# Designing a minibinder against an acyl-CoA thioester hydrolase

The target is an acyl-CoA thioester hydrolase from Pseudomonadota, a type of enzyme that cleaves acyl-CoA into a free acid and coenzyme A.

Target sequence: MNDFCYKCRVYYEHTDAGGVVYHGRYVNFFDQARTEWLRYHGLEQNQMRREAGVLLVVHGIQIDYLQPAFLDDELLIDCRVKSHSGVRMVLVQSIRIADKLIAKAEVTVVSVNDQRFKPMRFPTRYLNKLIGQND

Starting minibinder, 69 residues: MSLKEFEKVIDKLLRKLSKFEGVRLKINFIKRTIEVFTKNEQVALIFNPPEGDDAKVYIDGKAKILRLN

The predicted pose of the binder on its target:
């Protein structure tokens, strides 16, 4: 278990004229948080590509929009592994503003070969970093 | 389609539906589908949205055109 939290501020460019965050922007917030989550665990896409010839590719995302976010809000975004099997991981993420739950996501990622983009097993040494098995 | 193009399609679709809370969005990047649900009922579907062109969308089973630009 980790204490990972990605913090970002809502800027004017994220919002419509009324100061409300665009629905599509949440996809990017969740994506940025996943990148920082990998980094928090000592992993980067380019590093995994160089070391093991593997990439993580998003196959799908499900987002539940619970409450809107507004200009100047500070978003707190988490990420953890819900399940994993061979080439597939299911990640869960949530966005909060203080204690208020704004949105949730479930993300399906697949590990693929960096040359042919065919599914390949995610190296156990990397997976163990993400699930905390060696902590 | 780029992640930015999906972003725009989602924004325009959800504005057309005039609903925010209680919405579930499902994106399949392999099949290139976007589905919107309210109260677990699918209310909109986009299949293979074109980059830069108007998208065909099904809202409550009726085909409509979603302008992207």
């Amino acid at each position: 278990m980790n204490d990972f939290c990605y913090k970002c501020r809502v800027y004017y460019e994220h919002t419509d004229a009324g100061g409300v965050v665009y629905h599509g922007r949440y996809v990017n917030f969740f994506d940025q948080a996943r990148t920082e989550w990998l980094r928090y665990h000592g992993l980067e896409q380019n590093q995994m590509r160089r070391e093991a010839g593997v990439l993580l590719v998003v196959h799908g995302i499900q987002i539940d929009y619970l409450q809107p976010a507004f200009l100047d809000d500070e978003l707190l975004i988490d990420c953890r592994v819900k399940s994993h099997s061979g080439v597939r991981m299911v990640l869960v993420q949530s966005i909060r503003i203080a204690d208020k739950l704004i949105a949730k996501a479930e993300v399906t990622v697949v590990s693929v070969n960096d040359q042919r983009f065919k599914p390949m097993r995610f190296p156990t040494r990397y997976l163990n970093k993400l699930i905390g098995q060696n902590d | 389609m780029s992640l930015k193009e999906f972003e725009k399609v989602i924004d325009k679709l959800l504005r057309k539906l005039s609903k925010f809370e209680g919405v579930r969005l499902k994106i399949n990047f392999i099949k290139r589908t976007i589905e919107v649900f309210t109260k677990n009922e699918q209310v909109a579907l986009i299949f293979n949205p074109p980059e830069g062109d108007d998208a065909k969308v099904y809202i409550d089973g009726k085909a409509k055109i979603l302008r992207l630009n």

The target site comprises a strand running from Val57 to Tyr65, nearby Val110, and Tyr22 with the helix that follows it. The binder's first strand pairs with the target strand through backbone hydrogen bonds, while its first helix lies against target His23 and Gly24.

All structures and binding effects here are predictions and may be mistaken. Each variant carries several substitutions in the binder and is compared with the incumbent, the best design so far.

## E7A/E21F/V23A/F29Q

E7A/E21F/V23A/F29Q ranks worse than the starting design. Binder Phe29 lies across target Val58 through Ile61, whereas glutamine reaches only His59. The two alanines give up packing on target Arg25 and Tyr65. Binder Phe21 gains contact with the target's Leu66–Pro68 stretch, but neighboring Phe20 withdraws from it.

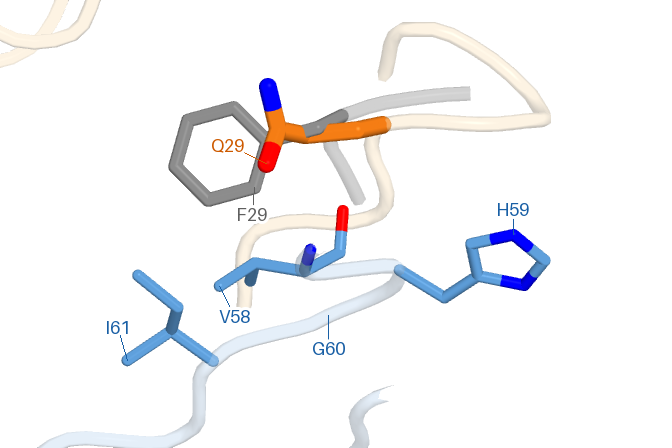
F29Q beside target Val58 to Ile61, with the old side chain gray, the new one orange and target residues blue. In every panel, a dashed line is a polar contact in that particular model; the discussion ignores those that don't recur across predictions.

## F20L/E21Y/I27A/N28D

F20L/E21Y/I27A/N28D ranks better and becomes the incumbent. Binder Glu21 only grazes the target, but tyrosine spreads over His23 and Tyr65 through Pro68, taking over much of the surface covered by binder Phe20. The smaller Leu20 stays on target His23. Binder Ala27 keeps its backbone bond to target Ile61, whose side-chain packing passes to binder Phe6. The broad tyrosine ring plausibly helps, though its contribution is not isolated.

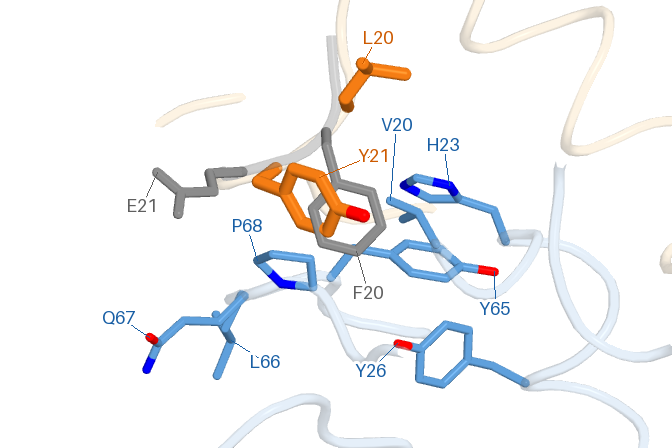
F20L and E21Y near target His23 and Tyr65 to Pro68.

## D11S/L14Y/K26R/F29V

D11S/L14Y/K26R/F29V is expected to reduce affinity sharply. Binder Asp11 accepts hydrogen bonds from the backbone of target His23 and Gly24, a natural role for a carboxylate at the start of a helix, and serine loses them. Binder Val29 no longer reaches target Val58 or Ile61. New hydrogen bonds from binder Tyr14 to target Asp16 and binder Arg26 to target Gln62 apparently cannot compensate.

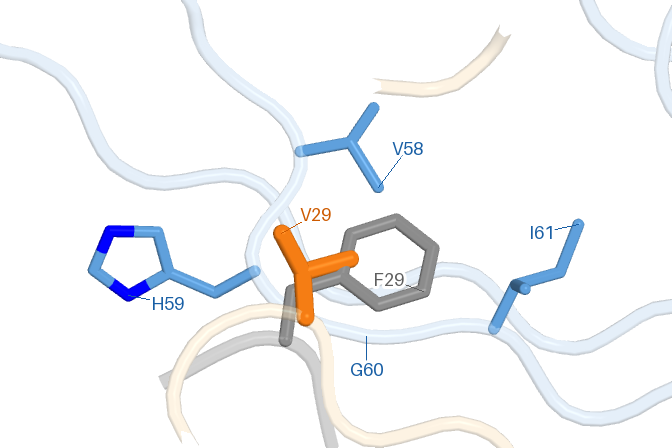
D11S/L14Y/K26R/F29V, showing position 29 beside target Val58 to Ile61.

## E7D/L20F/G22E/F29T

E7D/L20F/G22E/F29T ranks level with the incumbent, which stays. Binder Thr29 gives up the ring's packing on target Val58 and Ile61, but hydrogen-bonds to the backbone of Val58 and His59, which may offset the loss. Binder positions 20 and 22 keep their contacts, while the shorter Asp7 loses target Val27 and Asn28.

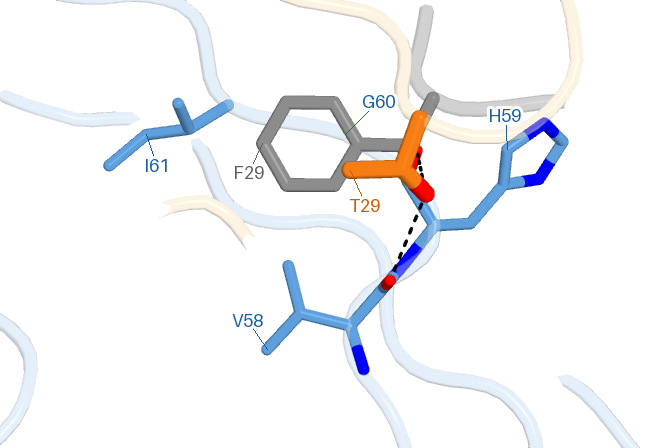
F29T beside target Val58, His59 and Ile61.

## L3S/I10M/L20I/Y21F

The calculation disfavors L3S/I10M/L20I/Y21F. Binder Phe21 covers the same residues as tyrosine, so the cost more probably lies elsewhere. Binder Ser3 loses leucine's packing on target Val27 and Asp31, and Met10 loses isoleucine's on target His23 and Gly24. Binder Ile20 also stops packing on that histidine.

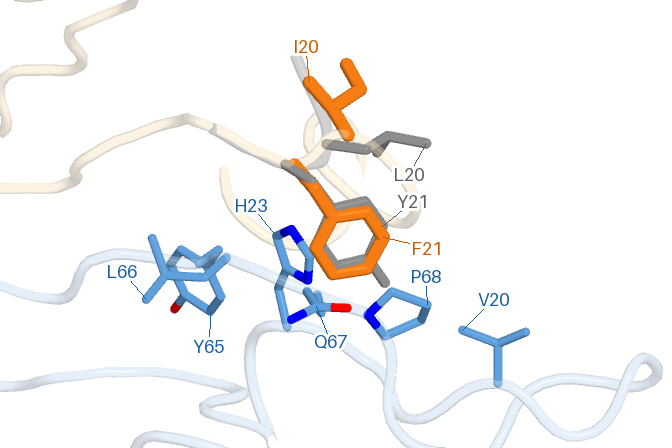
Y21F and L20I near target His23 and Tyr65 to Pro68.

## D11N/Y21F/R24Q/L25I

By the model, D11N/Y21F/R24Q/L25I is much less likely to bind. Binder Asn11, though similar in shape to aspartate, makes no lasting contact. Binder Gln24 replaces arginine's salt bridge to target Asp64 with a neutral hydrogen bond. Since binder Phe21 and Ile25 preserve the existing contacts, the lost charges are the more visible suspects.

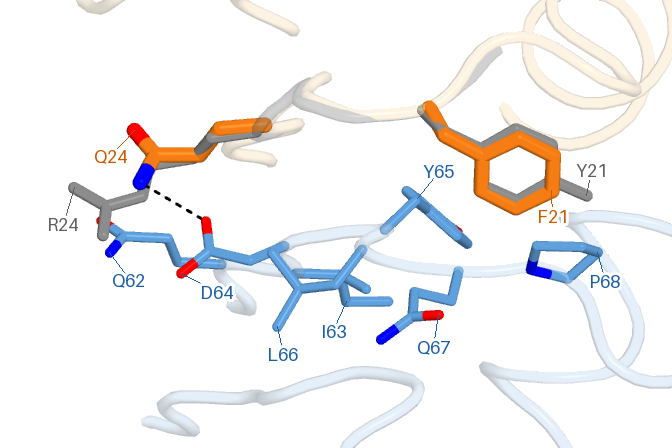
Y21F and R24Q along target Gln62 to Pro68.

## R15K/G22I/F29Y/I30F

R15K/G22I/F29Y/I30F is expected to enhance affinity and becomes the incumbent. Binder Phe30 extends beyond isoleucine's contact with target His59 to the hydrophobic Val57 and Val110, while Tyr29 retains the aromatic packing on target Val58, His59 and Ile61. Binder Ile22 trades glycine's backbone bond to target Tyr65 for packing on it and His23, and binder Lys15 meets target Tyr22.

Added nonpolar contact at both ends of the binder strand is a reasonable explanation. The pose also shifts: binder Leu25 gains target Ile63, while binder Leu3 and Phe6 leave target Val27.

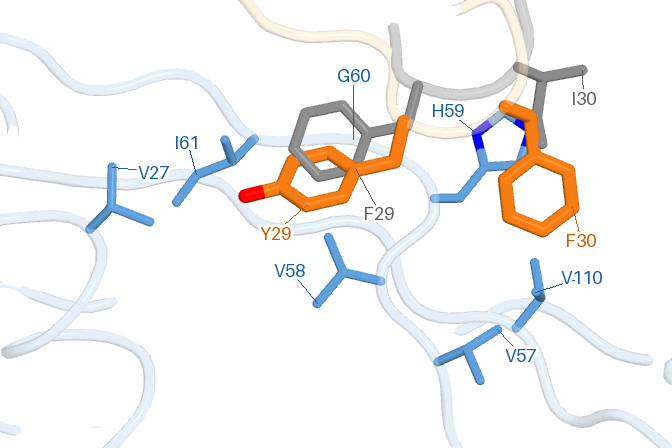
F29Y and I30F among target Val57 to Ile61 and Val110.

## R24L/A27L/Y29I/F30W

R24L/A27L/Y29I/F30W ranks far worse. Binder Leu24 cannot form a salt bridge with target Asp64, and Ile29 loses the ring's packing on target His59 and Ile61. Binder Leu27 picks up Ile61, and Trp30 touches the same residues as phenylalanine. Extra hydrophobic bulk seems a poor exchange for the charge pair and tyrosine.

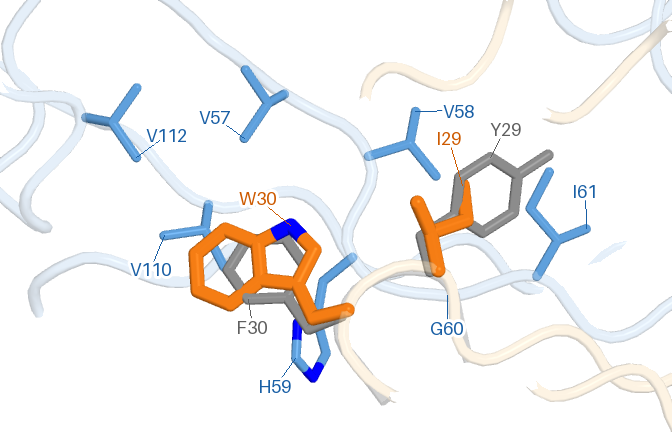
F30W and Y29I near target Val57 to Ile61 and Val110.

## D11S/I22H/L25Q/Y29T

D11S/I22H/L25Q/Y29T is strongly disfavored by the calculation, which finds no reliable binding arrangement. The variant puts polar side chains where binder Ile22 and Leu25 cover target His23, Ile63 and Tyr65, a potentially costly exchange. Threonine at binder position 29 appeared earlier in a variant that ranked level, so it cannot simply be blamed.

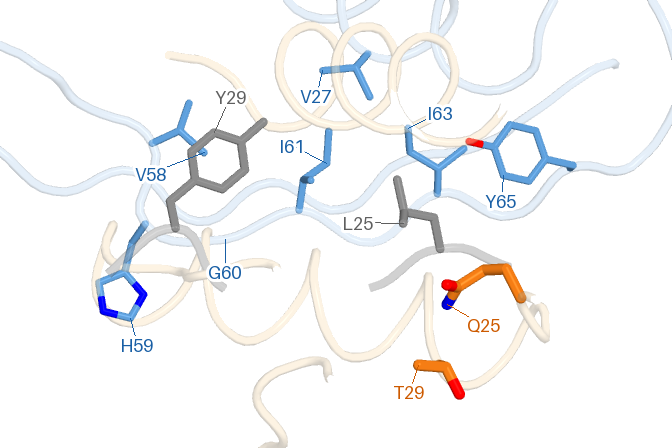
Y29T and L25Q laid onto the incumbent's pose, near target Val58 to Ile61, Ile63 and Tyr65.

## D11F/I22T/R24Q/Y29L

A large drop in affinity is predicted for D11F/I22T/R24Q/Y29L. Binder Thr22 leaves target His23 and Tyr65 for Leu66, Gln24 again forfeits the salt bridge, and Leu29 falls short of target Ile61. Binder Phe11 gains target Tyr22, but that seems insufficient against losses all along the strand.

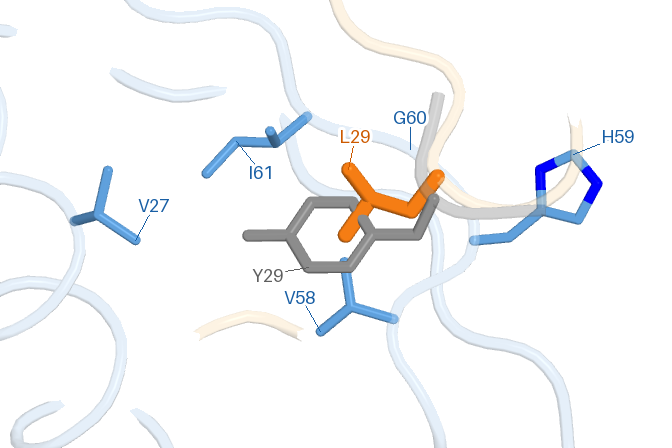
Y29L beside target Val58, His59 and Ile61.

## E7I/D11S/L25R/A27V

E7I/D11S/L25R/A27V ranks far below the incumbent, and its placement on the target is uncertain. Binder Glu7 and Asp11 only brush the target in the incumbent, whereas Leu25 rests on target Ile63 and Tyr65. A long, charged arginine probably suits that nonpolar surface poorly.

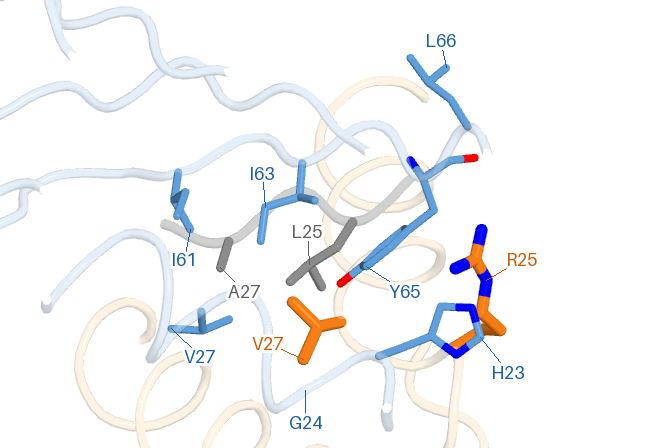
L25R and A27V laid onto the incumbent's pose, near target Ile61, Ile63 and Tyr65.

## D11E/K15M/L25N/F30V

The model makes D11E/K15M/L25N/F30V far less likely to bind. Binder Asn25 hydrogen-bonds to target Tyr65 but stops packing on Ile63, and binder Val30 cannot reach target Val57 or Val110. Binder Glu11 adds a salt bridge to target Arg25. Here, new polar interactions do not appear to repay lost hydrophobic packing.

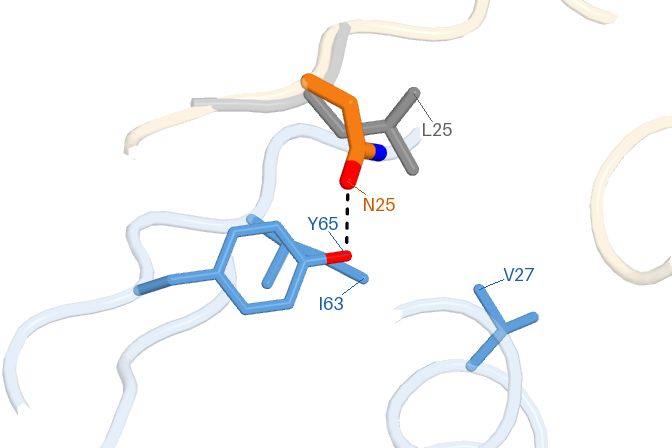
L25N beside target Ile63 and Tyr65.

## D11Y/K26Q/Y29S/F30L

D11Y/K26Q/Y29S/F30L ranks much worse and yields no dependable pose. It removes both binder rings that cover target Val57 through His59, Ile61 and Val110. That loss could account for the result, although binder positions 11 and 26 change too.

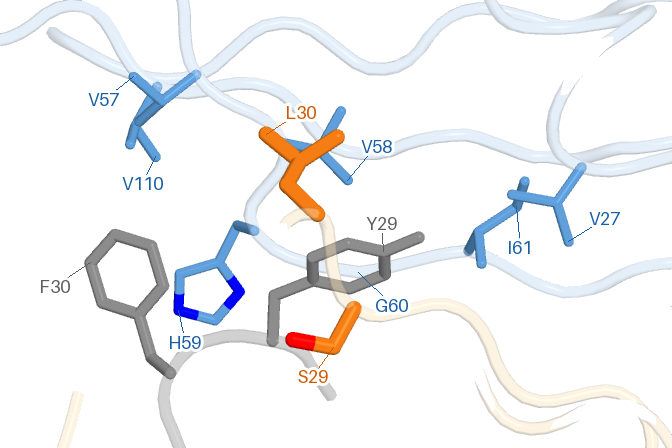
Y29S and F30L laid onto the incumbent's pose, near target Val57 to Ile61 and Val110.

## R24W/L25Y/A27E/F30Q

The calculation heavily disfavors R24W/L25Y/A27E/F30Q and cannot place it with confidence. The variant removes the charge partner of target Asp64, enlarges the side chain facing Ile63, and brings polar groups toward Ile61 and Val110. Any of these could contribute.

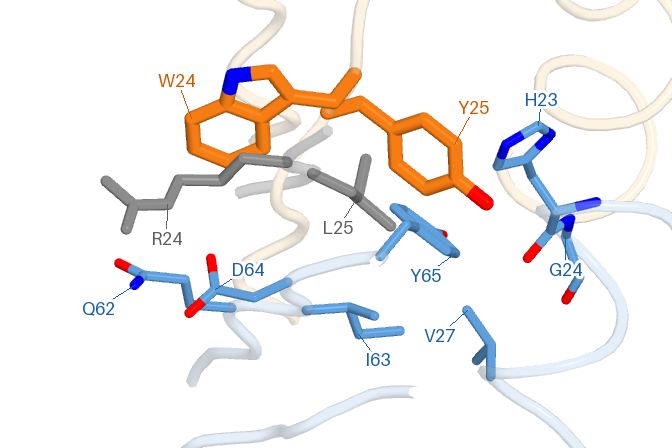
L25Y and R24W laid onto the incumbent's pose, along target Gln62 to Tyr65.

## E7F/K26R/Y29F/F30Y

E7F/K26R/Y29F/F30Y is expected to reduce affinity. Binder positions 29 and 30 stay aromatic, yet both now pack only on target His59. The added hydroxyl of binder Tyr30 may sit poorly near target Val57 and Val110. These losses accompany new packing of binder Phe7 on target Val27 and a hydrogen bond from binder Arg26 to target Gln62.

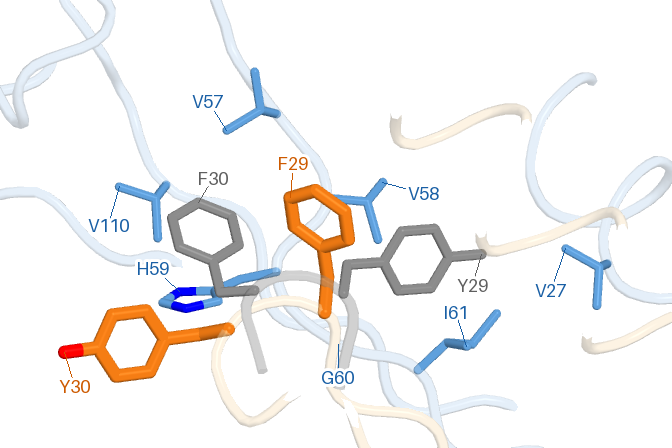
Y29F and F30Y near target Val57 to Ile61 and Val110.

## E7D/V23A/A27I/F30K

E7D/V23A/A27I/F30K ranks below the incumbent. Binder Lys30 leaves the target valines and merely skims His59, consistent with a preference for a nonpolar ring there. Binder Ile27 adds packing on target Ile61, and Ala23 keeps its backbone bond to target Tyr65.

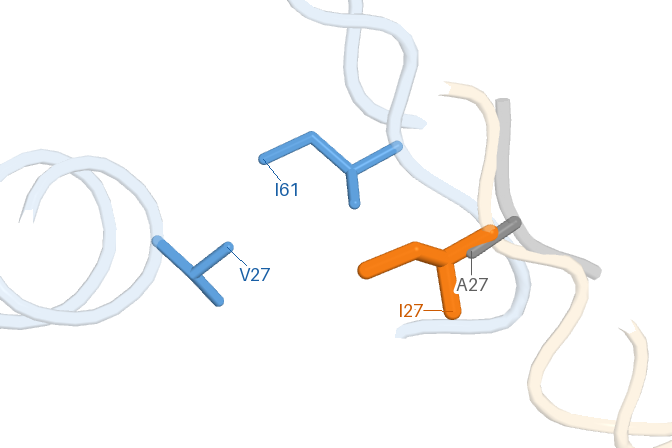
A27I between target Val27 and Ile61.

## Y21E/I22G/A27I/Y29F

Predicted affinity falls steeply with Y21E/I22G/A27I/Y29F, which restores four starting residues. Binder Gly22 regains its backbone bond to target Tyr65 but loses isoleucine's packing. Binder Phe29 keeps tyrosine's contacts this time, though Phe30 slips off target Val110. Binder Tyr21 has no stable contact to lose in the incumbent, and the contacts only partly explain so large a drop.

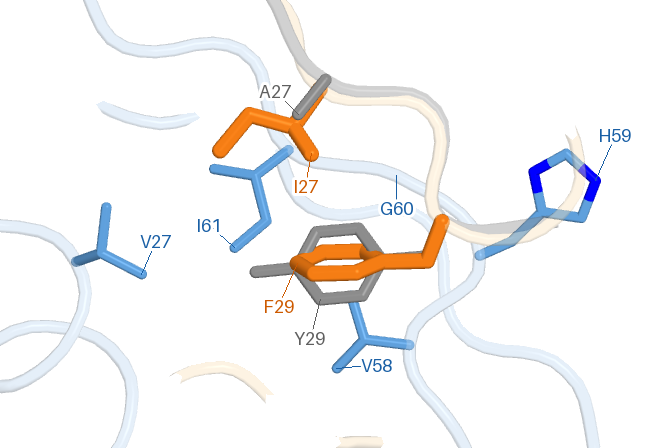
Y29F and A27I near target Val27 and Val58 to Ile61.

## E7K/V9I/V23K/Q42D

E7K/V9I/V23K/Q42D is much less likely to bind, by the model, and no convincing complex emerges. In the incumbent, binder Val23 bonds to target Tyr65 through its backbone, and the other three positions have little or no target contact. The contacts do not explain this result.

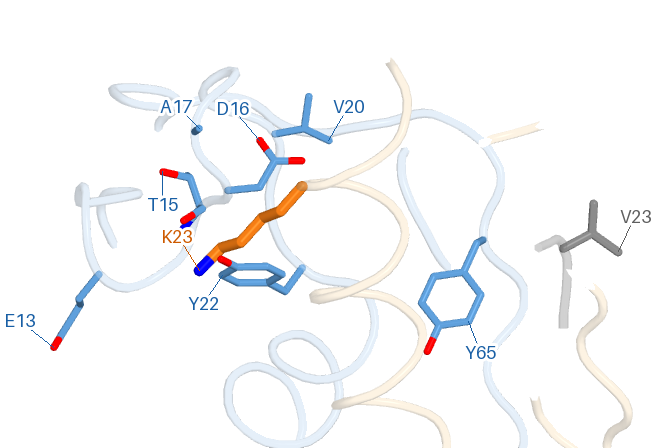
V23K laid onto the incumbent's pose, near target Asp16, Tyr22 and Tyr65.

## The final design

The best design combines F20L/E21Y/I27A/N28D with R15K/G22I/F29Y/I30F. It ranks better than the start, and its interface is predicted with confidence.

Final sequence: MSLKEFEKVIDKLLKKLSKLYIVRLKADYFKRTIEVFTKNEQVALIFNPPEGDDAKVYIDGKAKILRLN

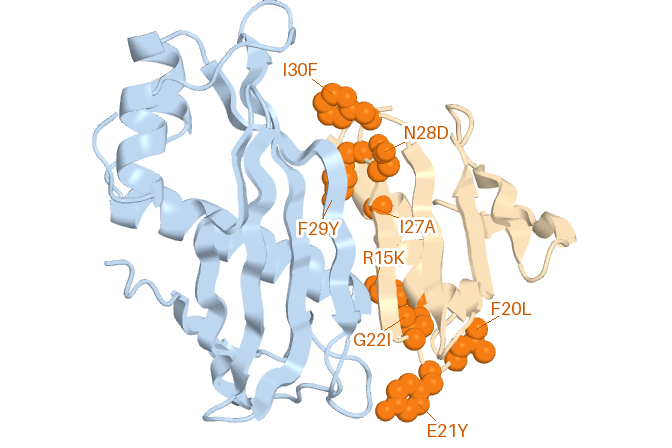
The final complex, with the target pale blue, the binder pale orange and side chains that differ from the start as orange spheres.

## What this target wants from a binder

The predictions favor a paired strand, with binder positions 23, 25, 27 and 29 making backbone hydrogen bonds to target Tyr65, Ile63, Ile61 and His59. Because substitutions come in groups, the side-chain preferences are inferences.

At one end of that strand, the model favors binder Tyr29 over target Val58, His59 and Ile61, and binder Phe30 reaching target Val57 and Val110. In the middle, it favors binder Leu25 on target Ile63 and Tyr65, a positive Arg24 opposite target Asp64, and a small Ala27. At the other end, binder Ile22 covers target His23 and Tyr65, while Leu14 and Lys15 from the binder helix meet target His23 and Tyr22.

The calculations argue against polar or bulky replacements for binder Leu25, neutralizing Arg24, and small or polar residues at position 30. Binder Asp11 is also worth keeping: every variant that replaces it ranks far worse, although its slight contact in the final pose does not explain why.